How can a small helical protein grip a surface where greasy side chains lie interleaved with polar and charged ones? Burying the first kind is favorable, but burying the others costs their contact with water unless they find a new partner. That was the problem posed by this largely helical site on deoxycytidylate deaminase.

Target sequence: METKRLAWDEYFAAQALLIANRSTCKRARVGAVLVKDNKVISTGYNGSVSGTEHCIDHECLVVDGHCVRTLHAEVNAILQGAERGVPKGFTAYVTHFPCLNCTKQLLQVGCKRVVYINQYRIDEYAEYLYREKEVELVHLPLEEVKSAIAETDFI

Starting minibinder: GKAEFIRRLKEKLLERYDEEDAEDALLLAVMIYEAMADDDDFSYDENFEEILQMAISDYDFILEVRENQ

Folding the sequences together gives this model.
Amino acid sequence: METKRLAWDEYFAAQALLIANRSTCKRARVGAVLVKDNKVISTGYNGSVSGTEHCIDHECLVVDGHCVRTLHAEVNAILQGAERGVPKGFTAYVTHFPCLNCTKQLLQVGCKRVVYINQYRIDEYAEYLYREKEVELVHLPLEEVKSAIAETDFI
Amino acid sequence: GKAEFIRRLKEKLLERYDEEDAEDALLLAVMIYEAMADDDDFSYDENFEEILQMAISDYDFILEVRENQ
Repeated sequence: METKRLAWDEYFAAQALLIANRSTCKRARVGAVLVKDNKVISTGYNGSVSGTEHCIDHECLVVDGHCVRTLHAEVNAILQGAERGVPKGFTAYVTHFPCLNCTKQLLQVGCKRVVYINQYRIDEYAEYLYREKEVELVHLPLEEVKSAIAETDFI
Repeated sequence: GKAEFIRRLKEKLLERYDEEDAEDALLLAVMIYEAMADDDDFSYDENFEEILQMAISDYDFILEVRENQ
């Protein structure tokens, strides 16, 4: 991995972490940033539909082991970009490896590279789809992102 | 030098954001600086405005998510 590419990946991964802090989900805070040519296209976090109840103020709404109240960060990022369109060939920086449904949506809108921090559970069919579409998967461990932040000399 | 550069960035960011948001935006600006400073021809003066505007633009996207999501 080239040193310059890693530094920019760390930068945009840090943004995904900042976005995740906006999440109202009690179970997991997830952030996503879509980037092309080092320019942010759109961002999103897992949250309730705009103008409805937030999980931070209410009990989790779980059906069959899945939260049904919130939209996933990746979906919200795609939807935020809808007004201008999402250009093909972007990189998705995500705090968590995309679930199968988000994987399908990212691929359908033209994602070419995914940088993920948390690899808790990687769906085998999602991996197959990324391989078939020749999408690069990059694991950037949280420790590496935190180290880059800590090594930043500010103040 | 670098310390003055960072102090100038923080000054400008505080003109736009409250202290908490300015600190987050400053983190982004410093990370942009670190990514760019690996170039042999890096100049603080020539890159100040670019780094500042990129950090602002990116952080405003983060704030926009809060308002629109």

The 69-residue binder met the target mainly through its second and third helices. Each trial edited the incumbent, the best design so far. All structures and binding effects here were computed, and only experiments could confirm them.

## Trial 1: E23L

E23, on binder helix 2, only grazed target F154. With leucine there, predicted binding was essentially unchanged, and the incumbent stayed. L23 found no lasting contact, and the salt bridge from binder D21 to target R22 disappeared at no apparent net cost.

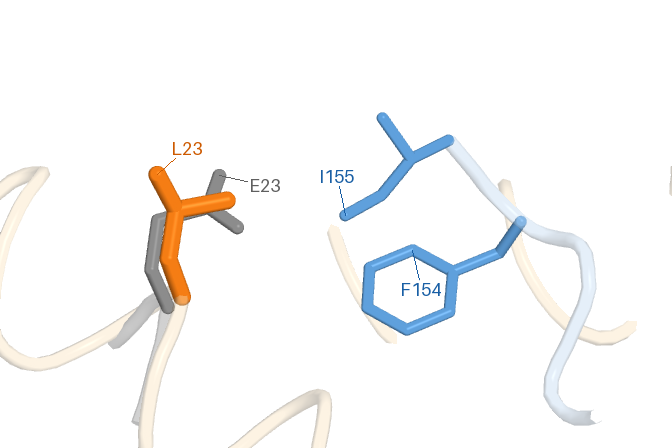
E23L near target F154 and I155, with the old side chain gray, the new one orange and target residues blue. Each close-up shows one of several predicted models, with close polar atoms joined by dashes; the text goes by what most predictions agree on, which may be fewer bonds.

## Trial 2: L27M/L28V

In helix 2, L27 rested on target I149, and L28 on target Y11, Q15 and L18. The pair was discarded after a large predicted loss. No reliable pose emerged. The shorter valine may have underfilled its site, though the flexible methionine could share the blame.

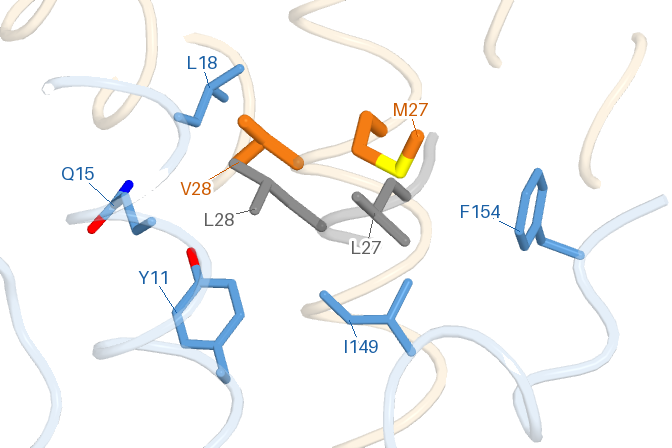
L27M/L28V with target Y11, Q15, L18, I149 and F154.

## Trial 3: A35L/D58Y

A35, in helix 2, lay against target A7 and W8. D58, in helix 3, hydrogen-bonded to target Y11 and Q15 and touched V40. Predicted affinity was far lower, and the complex could not be modelled confidently. Replacing a small hydrogen-bond acceptor with a bulky ring was a plausible cause, but neither edit was tested alone.

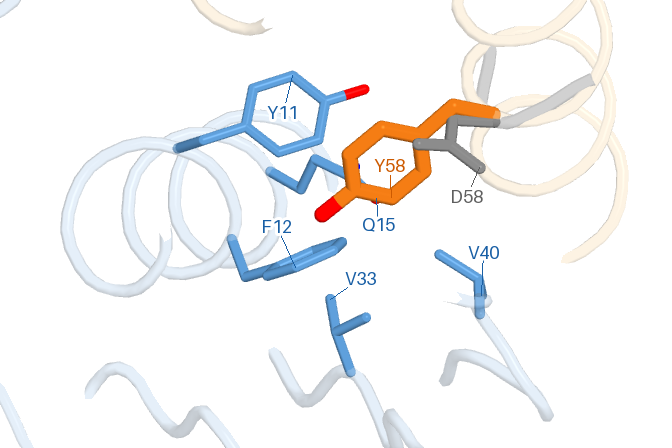
D58Y laid onto the incumbent's pose, near target Y11, F12, Q15 and V40.

## Trial 4: D58G/Q69S

Here the same aspartate changed along with the terminal Q69, which hydrogen-bonded to the backbone of target Y45 and leaned on Y45 and N76. The predicted effect was strongly negative, leaving no trustworthy pose. Glycine cannot supply D58's side-chain hydrogen bonds and tends to destabilize helices, while serine may have been too short to replace glutamine.

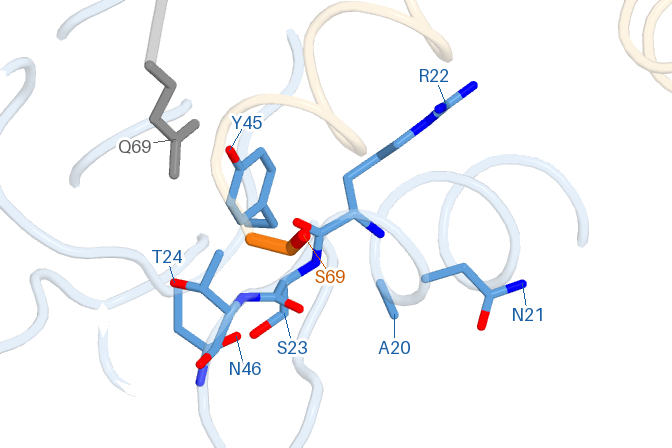
Q69S laid onto the incumbent's pose, near target R22, Y45 and N46.

## Trial 5: E23R

This edit reversed the charge of the glutamate that brushed target F154. Predicted affinity hardly moved, so the edit was not kept. Arginine, like leucine, made no persistent contact, suggesting that position 23 lay outside the working interface.

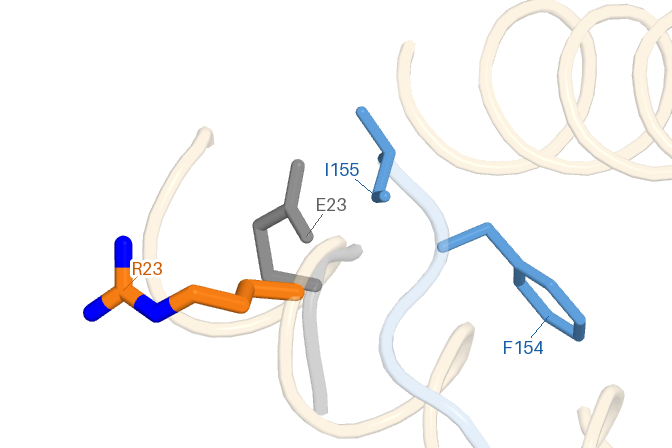
E23R near target F154 and I155.

## Trial 6: L28V/M31A

L28 covered target Y11, Q15 and L18, and one turn along, M31 reached target E10, Y11, A14 and I149. Shrinking both was predicted to weaken binding greatly. The binder had no convincing placement, probably because too much nonpolar bulk had been removed around target Y11.

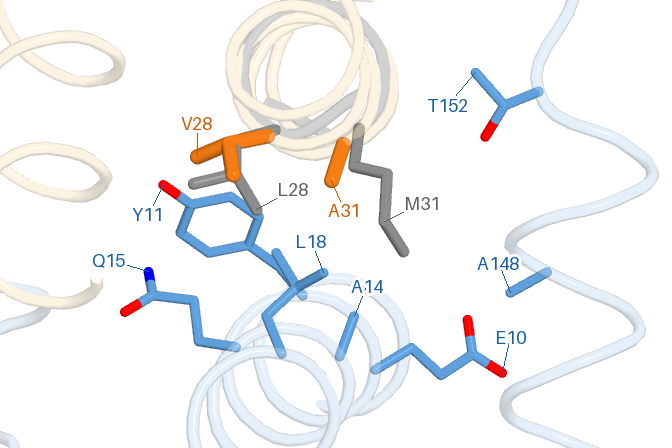
L28V/M31A laid onto the incumbent's pose, near target Y11, A14, Q15 and L18.

## Trial 7: M54Y/Q69L

M54, in helix 3, touched target W8, while Q69 held the backbone of target Y45. Predicted binding was weaker, and the incumbent stood. Y54 kept the W8 contact and added a hydrogen bond to the backbone of target N38, but L69 merely skimmed target H54. Losing the glutamine's interactions may have outweighed the new bond.

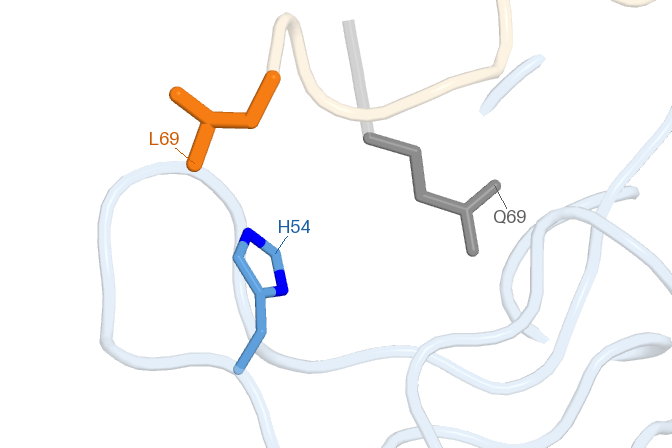
Q69L near target H54, with the old binder laid onto the new pose.

## Trial 8: D39I

D39, in the loop after helix 2, formed a salt bridge with target K4. This single edit brought a large predicted loss. Without a dependable pose the cause remained an inference: isoleucine cannot pair with lysine, and it may also have suited the loop poorly.

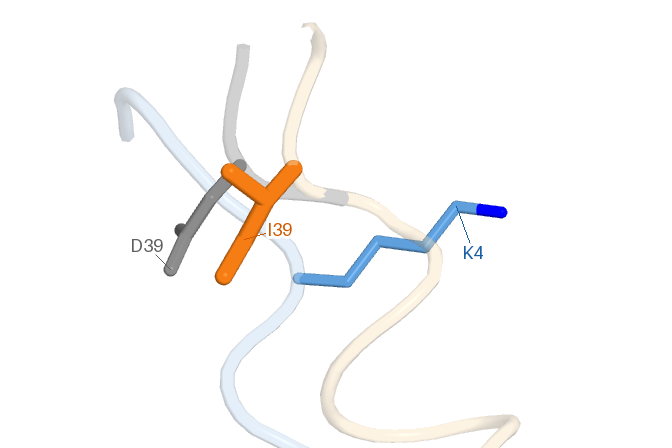
D39I beside target K4.

## Trial 9: A35F/R66H

A35 sat against target A7 and W8, and R66, in helix 3, pressed against the like-charged target R22. Predicted binding was much weaker, and the binder's position became uncertain. A phenyl ring may have been too large for the space beside W8, although histidine's share was unknown.

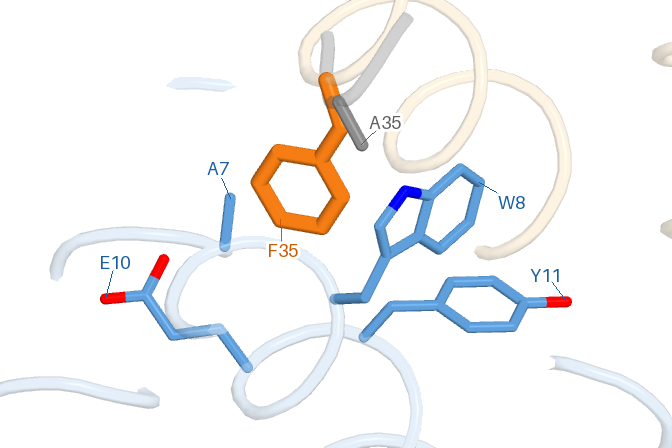
A35F among target A7, W8, E10 and Y11.

## Trial 10: E34Y

E34, in helix 2, had only a glancing contact with target E151. The predicted effect was neutral, and the starting design remained the incumbent. Y34 hydrogen-bonded to the backbone of target E151 and lay on T152, but the salt bridge from binder D21 and some packing by binder V30 and V65 were lost, perhaps cancelling the benefit.

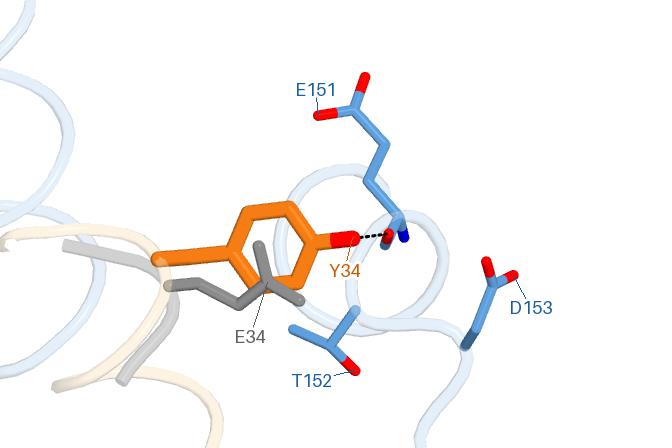
E34Y with target E151, T152 and D153.

## Trial 11: E34K/A35I

These edits changed the glutamate near target E151 and the alanine on target A7 and W8. The result was a large predicted gain, and this design became the incumbent.

K34 lay against target E151 and hydrogen-bonded to its backbone, while I35 kept alanine's partners. Lysine probably suited the acidic neighborhood, and isoleucine may have filled the space more fully. Leucine and phenylalanine at 35 had appeared in large predicted losses, but always with other edits, so shape was only a possible explanation. Neither new residue could claim the gain alone.

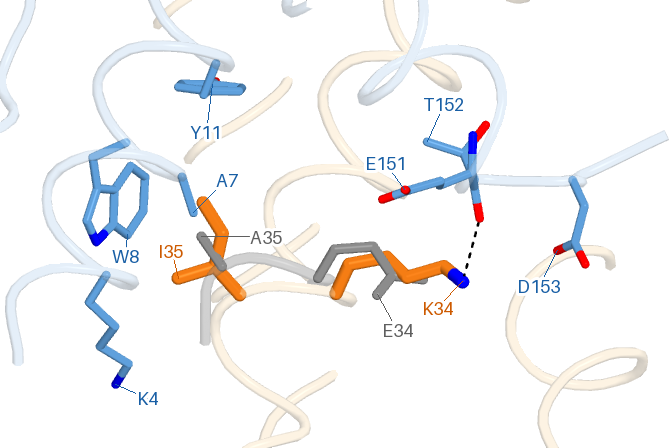
E34K/A35I with target A7, W8, E151 and T152.

## Trial 12: R66L

R66 still held its positive charge close to target R22. Leucine was predicted to strengthen binding and was carried forward. L66 nestled against target R22 and Y45, and the backbone of binder N68 and Q69 gained hydrogen bonds to target S50, although binder Y59 lost its bond to R22. The edit likely relieved repulsion while preserving nonpolar contact.

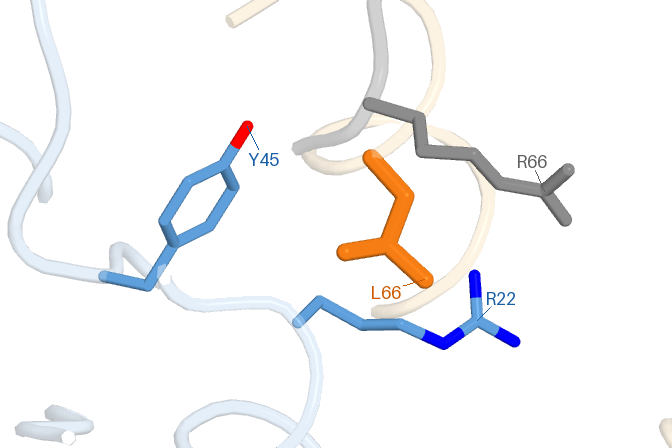
R66L with target R22 and Y45.

## Trial 13: Y59F/V65A

In helix 3, Y59 now scarcely reached target R22, and V65 touched target T43 and Q80. Predicted affinity was higher, making this the new incumbent. F59 stayed marginal, and A65 retained only T43. Binder Q69 traded its bond to target S50 for new ones to target T43 and Y45. The smaller alanine may have let the helix end settle against that strand, though the two edits were not separated.

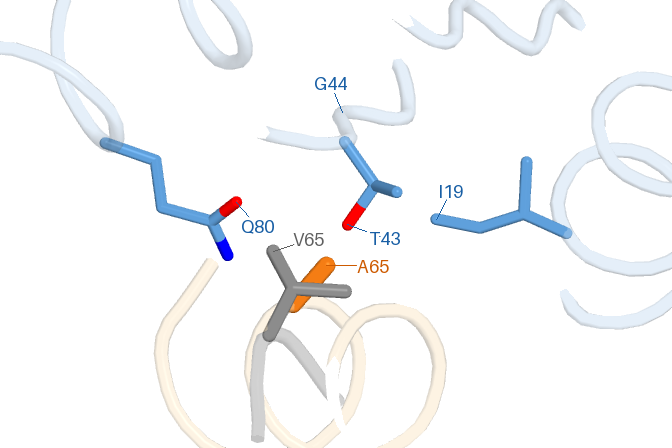
V65A with target I19, T43, G44 and Q80.

## Trial 14: K2E/E64R

K2, in helix 1, by now only brushed target F154. E64, in helix 3, touched target Q80 and formed a salt bridge with R84, but also lay near the like-charged E83. There was no clear predicted gain or loss, and the incumbent held. E2 had no stable contact, and R64 just reached Q80. Losing an attraction and a repulsion together may have balanced out.

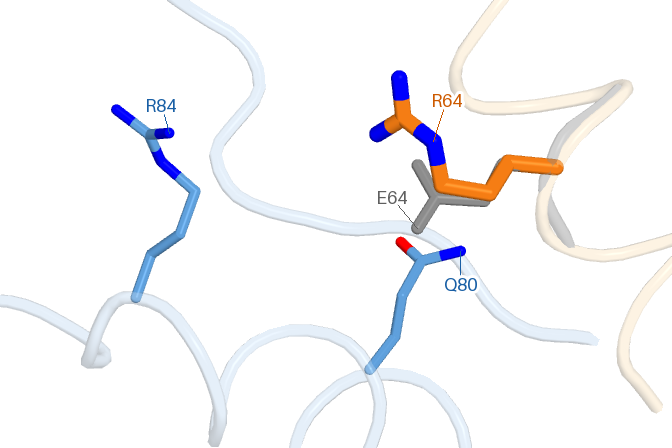
E64R with target Q80 and R84.

## Trial 15: K2I/L28R

K2 lay at the fringe near target F154, and L28 on target Y11, Q15 and L18. The predicted effect was negative, so both edits were dropped. I2 made no lasting contact. R28 kept leucine's partners and hydrogen-bonded to target Q15 and the A14 backbone, but binder D58 lost its hold on Q15. Arginine probably competed with the aspartate while bringing charge into a largely nonpolar patch.

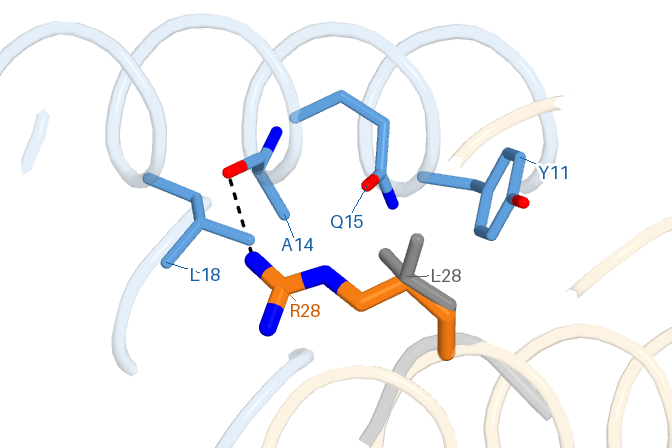
L28R with target Y11, A14, Q15 and L18.

## Trial 16: L28I/E64R

L28, on target Y11, Q15 and L18, became its isomer, while E64, paired with target R84, again became arginine. Predicted affinity was lower, and the incumbent remained. R64 touched only target Q80. I28 no longer reached Q15, and packing by binder I32 on target W8 and binder D58 on target Y11 was lost. Since E64R had been tolerated alongside K2E, isoleucine's branching close to the backbone was the likelier cause.

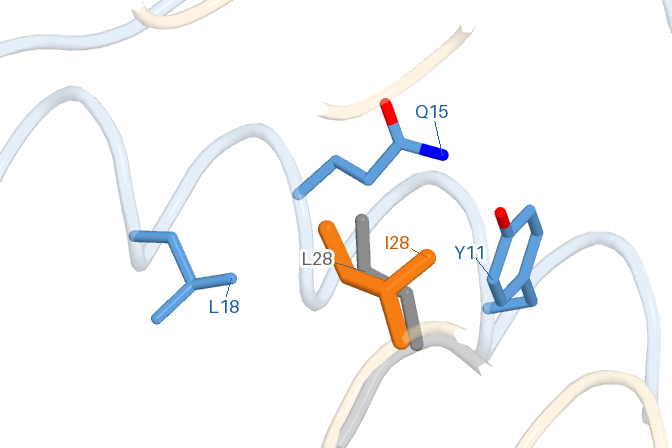
L28I with target Y11, Q15 and L18.

## What the target wants

The best design came from trial 13 and carried E34K/A35I/Y59F/V65A/R66L. Its interface was modelled confidently, and its predicted binding was far stronger than the starting design's.

Final sequence: GKAEFIRRLKEKLLERYDEEDAEDALLLAVMIYKIMADDDDFSYDENFEEILQMAISDFDFILEALENQ

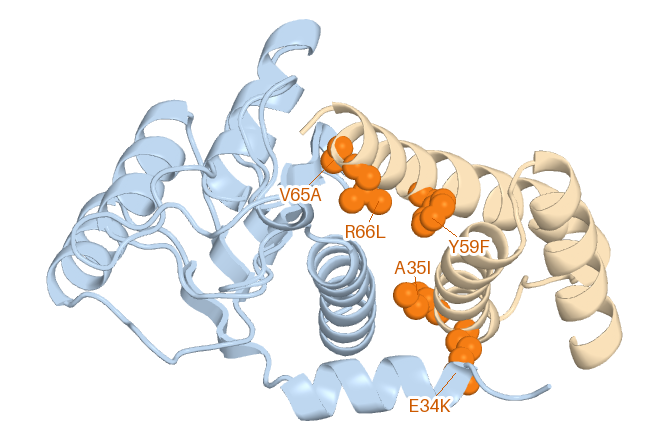
The final complex, with the target pale blue, the binder pale orange and the changed side chains as orange spheres.

The predictions favored a nonpolar face on binder helix 2, with L27, L28, M31, I32 and I35 covering target A7, W8, Y11, A14, L18 and I149. On helix 3, F61 lay across target V40, I41 and S42, and I62 covered L18 and I19. Polar binder residues complemented this core: D39 paired with target K4, D58 with target Y11 and Q15, and Q69 with the target backbone at T43 and Y45.

The predictions also favored leucine at binder position 66 against target R22 and, as pairs, lysine at 34 with isoleucine at 35, and phenylalanine at 59 with alanine at 65. Binder positions 2, 23 and 64 appeared tolerant. The things to avoid were a positive charge facing target R22 and the loss of binder D39. Replacing binder L28, D58 or Q69 also looked risky, since every such trial gave a predicted loss, though always in company with a second edit.